# Recognizing the helical face of a Fis-like protein

The putative Fis-like DNA-binding protein from a Gammaproteobacteria bacterium posed a problem of mixed chemistry. Its helices presented a patch of leucine, isoleucine and valine bordered by charged and amide side chains, so a binder had to cover a greasy surface while accommodating its polar rim. All structures and binding outcomes described here were computed, not measured.

Target sequence: MTRTSSAPLTQRKKNKKVTLEKAIKQLVGQYFTTIEQHQGNGVLHQELIRRVERELIHQVMKHTEHNQSQTAKILGISRTTLRKKLDDYQL

Starting minibinder, 64 residues: SNPMEEIMAGLILAMLEVFLEIASEEMLETAKEVRETLKEEGFSKELQEGFDRIVERYEEKLAQ

Predicted structure:
Amino acid sequence: MTRTSSAPLTQRKKNKKVTLEKAIKQLVGQYFTTIEQHQGNGVLHQELIRRVERELIHQVMKHTEHNQSQTAKILGISRTTLRKKLDDYQL
Amino acid sequence: SNPMEEIMAGLILAMLEVFLEIASEEMLETAKEVRETLKEEGFSKELQEGFDRIVERYEEKLAQ
């Protein structure tokens, strides 16, 4: 008597991925709705962009085992731009 | 979890940290849902602990 599978693996992965993508879309939507109603908080916008970009670069660098050429390709920026951002963010 | 999913979770955490100033119940519910997903799928402990803390911060902010 063998029970080899209880649930499809692909369904679990699909649900997890959709949930994270949905979370990003919800938060982005909420942010832009709020910033349209606020006047003059450009500092908050810059801070958000900087923190999100730093984390993105950090995680892609980990993914590529710190390969700058591959990281730049994944991020869609030049290697020169990537190196400046790594220095700016102290990564 | 795979590296792309770790990146997505990290981005969500960063967004929640910045959005705390304008916390909403919808954002808190989203944070809780992501927290459960991270625990169920075995994401890094750094991310799991980060989400535990951000949920607490949102709950405190909204309780004012």
């Amino acid at each position: 008597m063998t029970r080899t599978s209880s649930a499809p693996l692909t369904q679990r992965k699909k649900n997890k991925k959709v949930t994270l993508e949905k979370a990003i879309k919800q938060l982005v939507g909420q942010y832009f709705t709020t910033i349209e109603q606020h006047q003059g908080n450009g500092v908050l916008h810059q801070e958000l962009i900087r923190r999100v970009e730093r984390e993105l670069i950090h995680q892609v660098m980990k993914h590529t085992e710190h390969n700058q050429s591959q990281t730049a390709k994944i991020l869609g920026i030049s290697r020169t731009t990537l190196r400046k951002k790594l220095d700016d963010y102290q990564l | 979890s795979n590296p792309m999913e770790e990146i997505m979770a990290g981005l969500i955490l960063a967004m929640l940290e910045v959005f705390l100033e304008i916390a909403s119940e919808e954002m808190l519910e989203t944070a809780k849902e992501v927290r459960e997903t991270l625990k169920e799928e075995g994401f890094s402990k750094e991310l799991q602990e980060g989400f535990d803390r951000i949920v607490e911060r949102y709950e405190e902010k909204l309780a004012q």

The binder's first helix lay along the hydrophobic patch, and its second ran beside the target's K16 to Q30 stretch. Each variant was made from the running best.

## The hydrophobic face and its margins

I12V/V34A shortened two binder side chains: I12, which touched the target's L20, A23 and I24, and V34, which met L20. Predicted affinity stayed about level, and the starting design remained the running best. V12 kept A23 and I24, but neither new residue held L20, suggesting that those contacts were dispensable.

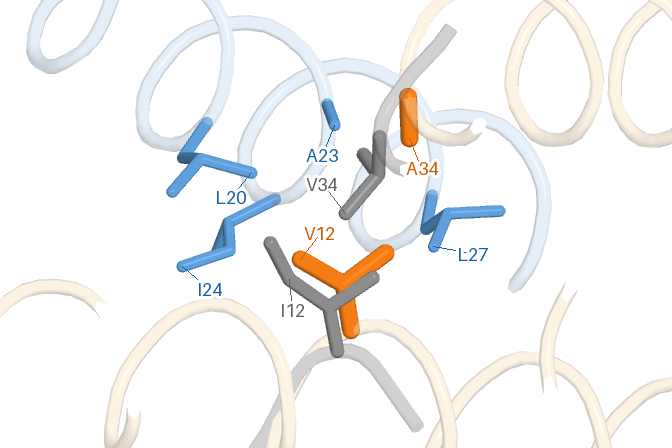
I12V/V34A beside target L20, A23, I24 and L27, with old side chains gray, new ones orange and target residues blue. These views use one predicted model apiece and draw its polar contacts as dashes; the text goes by what most predictions agree on, which may be fewer bonds.

V18I/V34W enlarged the binder's V18, which rested on target L44 and L48, and V34, next to target L20. The pair was predicted to be detrimental to binding. No reliable pose emerged. Crowding was plausible, although neither swap could be blamed alone.

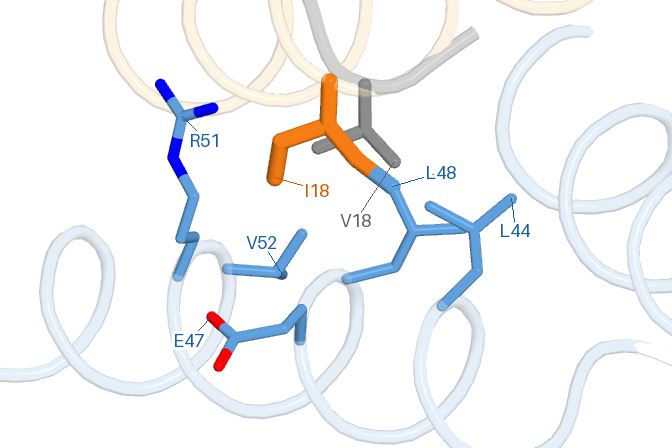
V18I near target L44, E47, L48, R51 and V52.

E26H replaced a second-helix glutamate that only grazed the target's Q26 and Q30. Checked in silico, it looked like a downgrade. The variant could not be placed with confidence, and the glutamate's sparse contacts did not explain why.

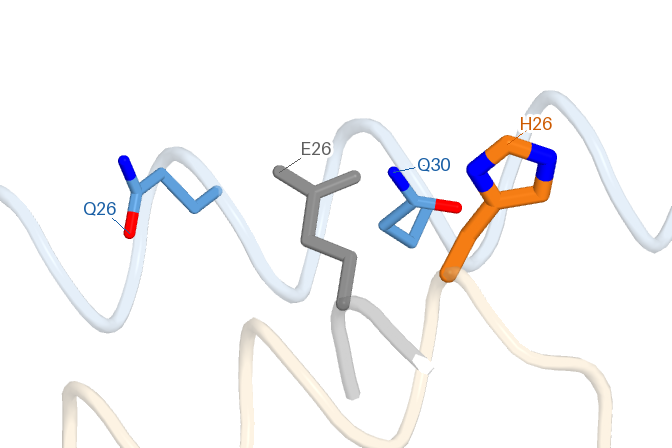
E26H beside target Q26 and Q30.

M8W/T30A altered both contacting helices. The binder's M8 lay against target L20, E21 and I24, while T30 touched target A23 and hydrogen-bonded to Q26. In the model, the variant performed worse than the running best. Its binding mode was uncertain; a bulky indole, a lost hydroxyl or both could have been responsible.

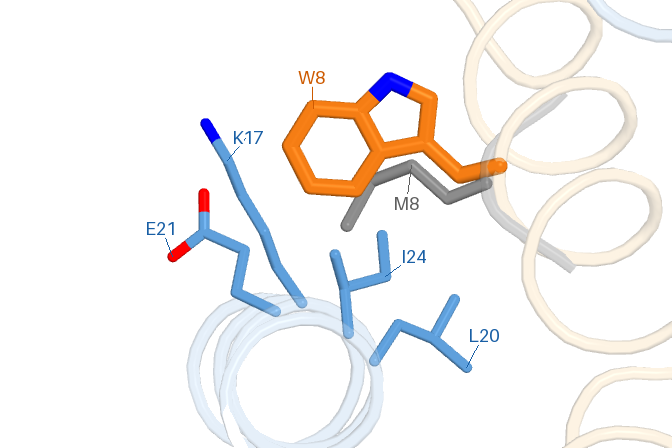
M8W, laid onto the earlier pose, near target K17, L20, E21 and I24.

E26L/F43L put leucines at the binder's E26, on the fringe of target Q26 and Q30, and at F43, a loop residue touching target K16 and L20. Predicted affinity fell. No dependable pose was found. A second setback on removing E26 hinted that the glutamate mattered, though the smaller loop residue might also have contributed.

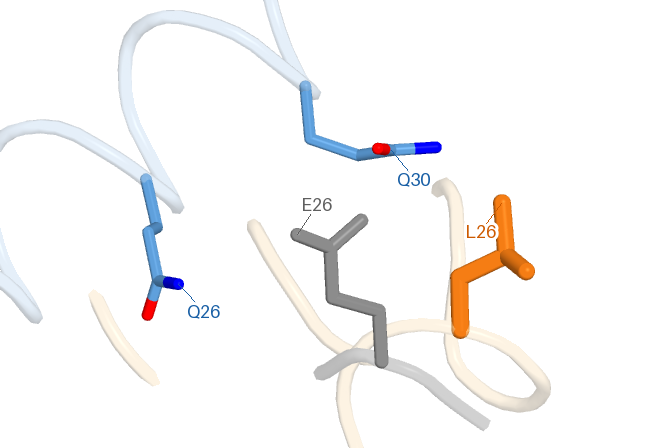
E26L, laid onto the earlier pose, beside target Q26 and Q30.

F19I removed a first-helix aromatic ring that leaned on the target's L27 and Y31. The swap was predicted to be roughly neutral and was not kept. I19 only brushed L27, while the binder's A14 gained contact with target E55, perhaps offsetting the loss.

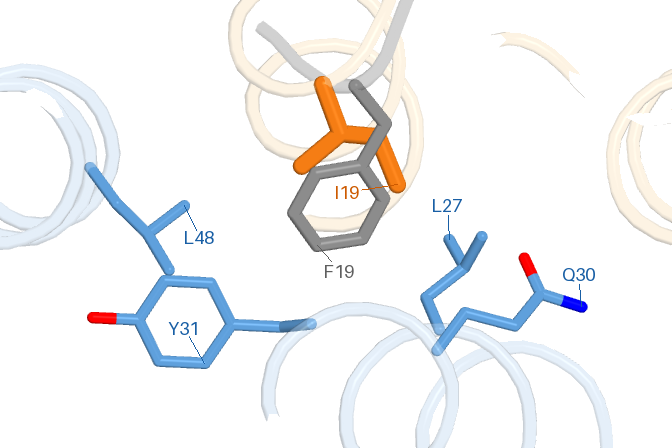
F19I among target L27, Q30, Y31 and L48.

## The flank from target K16 to Q30

E33Q neutralized a second-helix glutamate that had no steady contact with the target. The computed result looked like an upgrade, and the variant became the running best. The pose shifted: Q33 settled against target K16 and V18, and the binder's F19 reached target V52. An amide is cheaper to remove from water than a carboxylate, which may have allowed the closer approach.

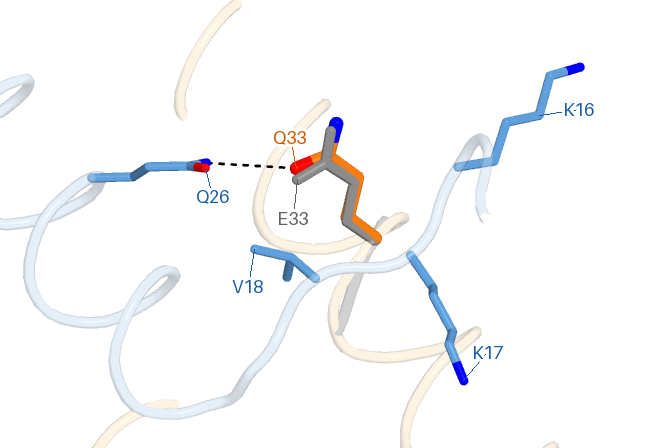
E33Q near target K16, K17, V18 and Q26, with the old binder laid onto the new pose.

A9M lengthened a first-helix alanine that scarcely reached the target's L20. In the model, this variant performed far worse than the running best. It had no convincing pose, possibly because the position left too little room for methionine.

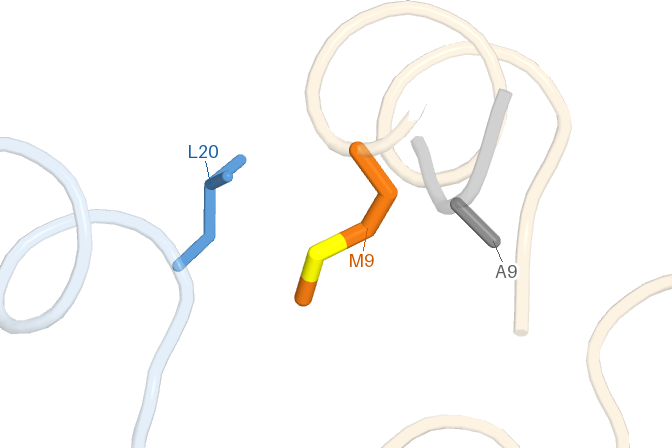
A9M beside target L20.

Q33F placed an aromatic ring where the binder's new glutamine touched target K16 and V18. Predicted affinity dropped. The complex could not be modelled confidently, but a rigid ring unable to hydrogen-bond may have suited this largely polar edge poorly.

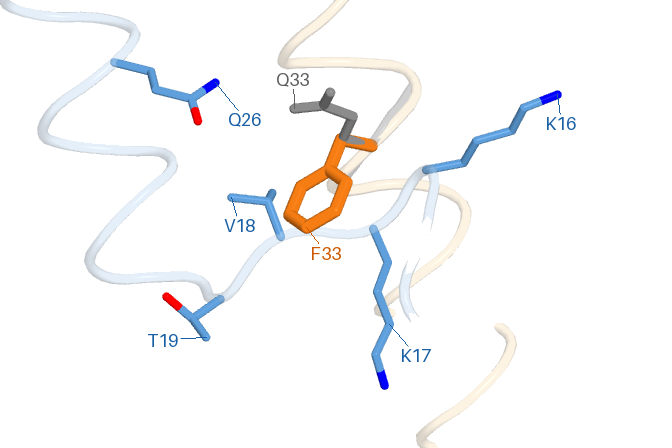
Q33F, laid onto the earlier pose, near target K16, K17, V18, T19 and Q26.

E26T changed the binder's E26, which now lay against target Q30 and shared a backbone hydrogen bond with it. The swap was predicted to be strongly detrimental. No trustworthy pose remained. Threonine's branching may have disturbed the helix, but the histidine and leucine variants had also lost ground, pointing to a role for glutamate itself.

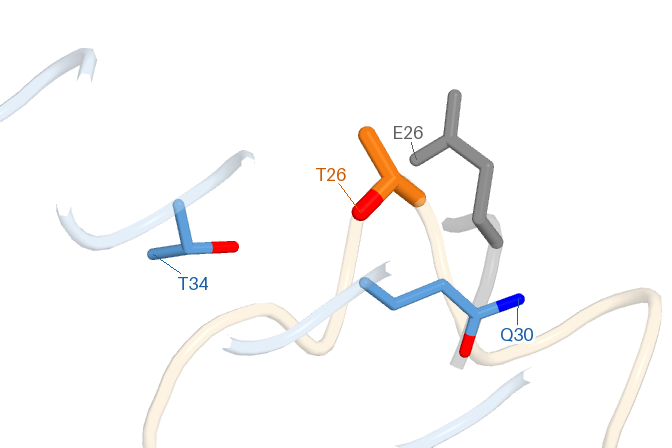
E26T, laid onto the earlier pose, beside target Q30 and T34.

## The first helix and its adjoining loop

G10H/I22Y changed a first-helix glycine with no steady target contact and a loop isoleucine that touched target T34. Checked in silico, the pair looked like a large upgrade and became the running best.

H10 lay against target E55 and Q59, while Y22 spanned target T34, I35 and H38. The binder's E17 formed a salt bridge with target R51, which binder A14 also touched. Binder L11 traded target Q59 for E55, and binder M15 and V18 lost target L27 and V52, respectively. The two polar rings probably extended the interface onto the rim, though their contributions could not be separated.

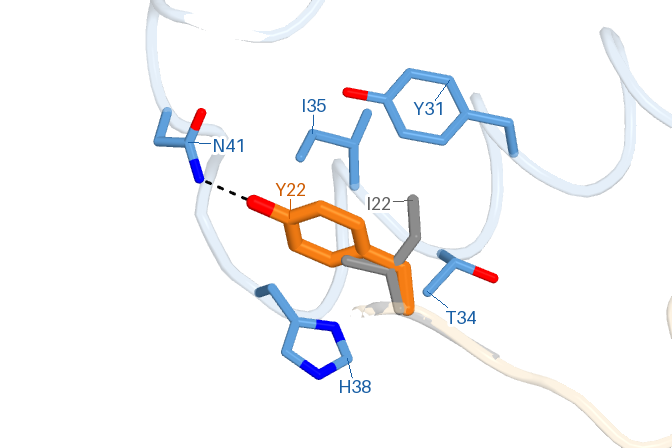
I22Y near target Y31, T34, I35, H38 and N41, with the old binder laid onto the new pose.

H10N/E46M replaced the histidine lying on target E55 and Q59, together with a third-helix glutamate salt-bridged to target K62. The modelled variant performed far worse than the running best. N10 touched and hydrogen-bonded to Q59 but no longer reached E55, and M46 made no lasting contact. Losing the ring, the charge pair or both probably outweighed that hydrogen bond.

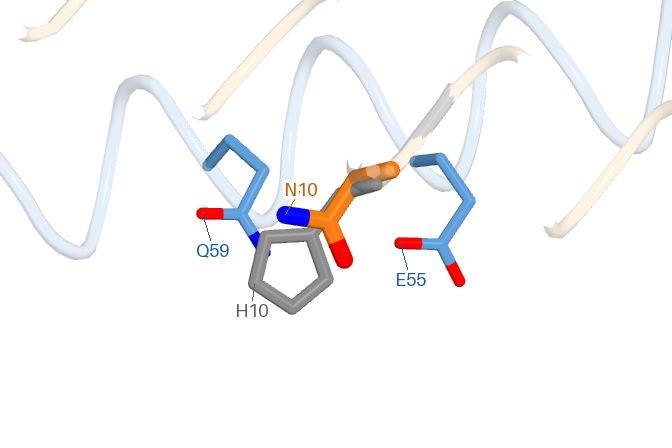
H10N beside target E55 and Q59.

M15W/K32I changed the binder's M15, which sat against target I24 and L48, and K32, a second-helix residue without steady target contact. Predicted affinity rose, and both swaps were carried forward.

W15 bridged target L27, V28, Y31 and L48, whereas I32 stayed out of the interface. Binder F19 gained target T34, and Q33 hydrogen-bonded to target Q26; binder M8 lost target I24, and binder F19 and M27 lost target L27. Fuller coverage of the hydrophobic patch by the indole was the likeliest explanation, although an indirect effect of I32 remained possible.

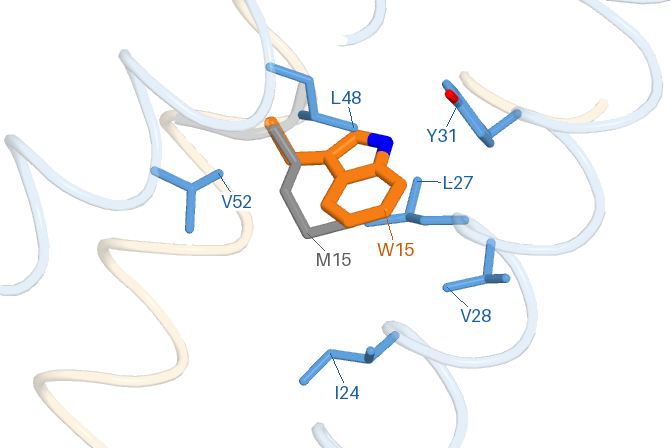
M15W among target I24, L27, V28, Y31, L48 and V52.

F19H put a smaller, polar ring where the binder's phenylalanine now touched target Y31, T34, L44 and L48. It was predicted to be highly detrimental to binding. H19 retained only Y31 and L48, and binder L16 lost target L27. Since isoleucine had been tolerated, albeit in an earlier design, the position seemed to need hydrophobicity more than aromaticity.

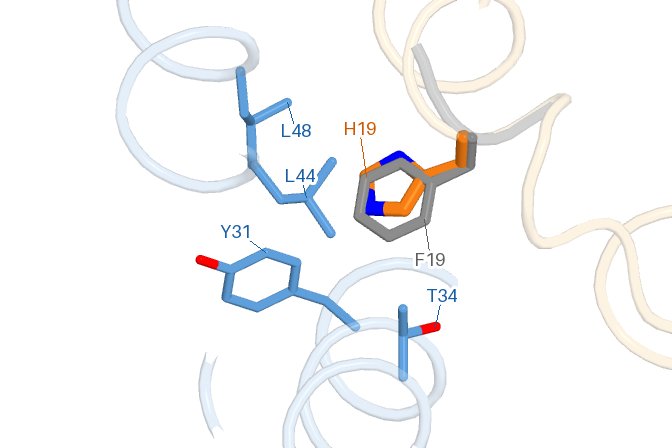
F19H among target Y31, T34, L44 and L48.

## The edge around target V18 and L20

A9D introduced a charge at the binder alanine that lightly touched target L20. In silico, it looked like a severe downgrade. No reliable pose resulted. A carboxylate beside leucine would be costly, but the similar result with nonpolar methionine suggested that size was the shared problem.

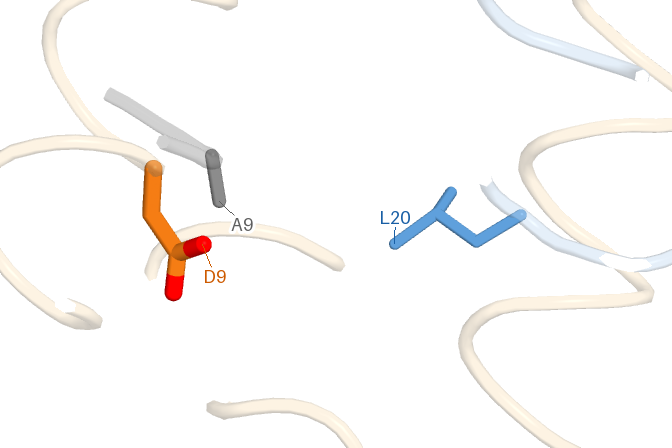
A9D beside target L20.

Q33M removed the binder amide that touched target V18 and hydrogen-bonded to target Q26. The variant was predicted to perform worse than the running best. M33 lay against target T19, K22 and A23 instead. Binder E5 and T37 gained target K16, E5 with a salt bridge, but binder W15 lost target Y31, E36 lost target K17, and T30 lost its hydrogen bond to target Q30. As with phenylalanine, nonpolar bulk seemed a poor substitute for a neutral polar group.

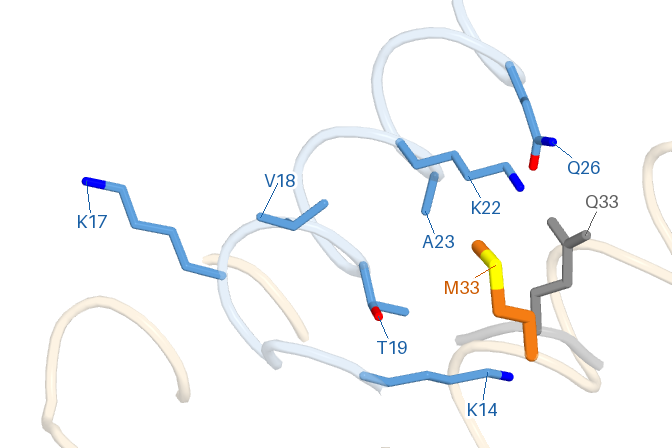
Q33M near target V18, T19, K22, A23 and Q26.

## The interface as a whole

The best design overall carried G10H/M15W/I22Y/K32I/E33Q. It had a confidently modelled interface and was predicted to bind far better than the starting design.

Final sequence: SNPMEEIMAHLILAWLEVFLEYASEEMLETAIQVRETLKEEGFSKELQEGFDRIVERYEEKLAQ

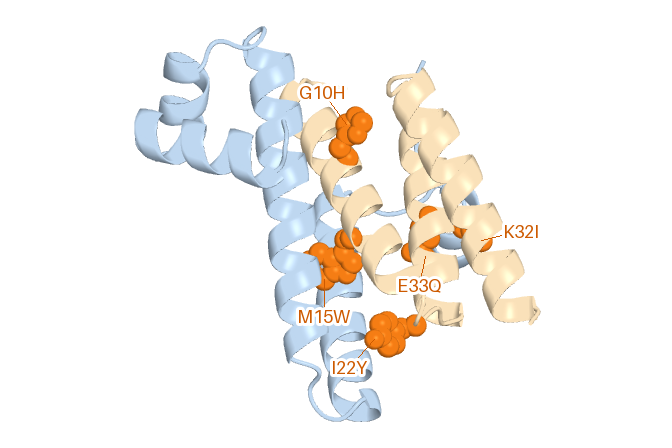
The final complex, with the target pale blue, the binder pale orange and side chains that differ from the start as orange spheres.

The predictions favored a hydrophobic stripe along the binder's first helix, formed by M8, L11, I12, W15, L16, V18 and F19. At its center, tryptophan at 15 covered the target's L27, V28, Y31 and L48, and position 19 called for a nonpolar side chain.

Around that stripe, they favored polar groups matched to the rim. These were histidine at binder position 10 against target E55 and Q59, tyrosine at 22 against target H38 and hydrogen-bonded to N41, and neutral hydrogen-bonding residues at 30 and 33 facing target Q26. The binder's E17 and E46 paired with target R51 and K62, while E26 met target Q30. The evidence for positions 10, 15, 22, 30 and 46 came from paired swaps, and E17 was never varied.

The changes to avoid in the binder were enlarging A9, replacing E26, making position 19 polar and making position 33 hydrophobic. A9 and E26 had barely reached the target at the start, so a light contact was no assurance that a residue could be swapped freely.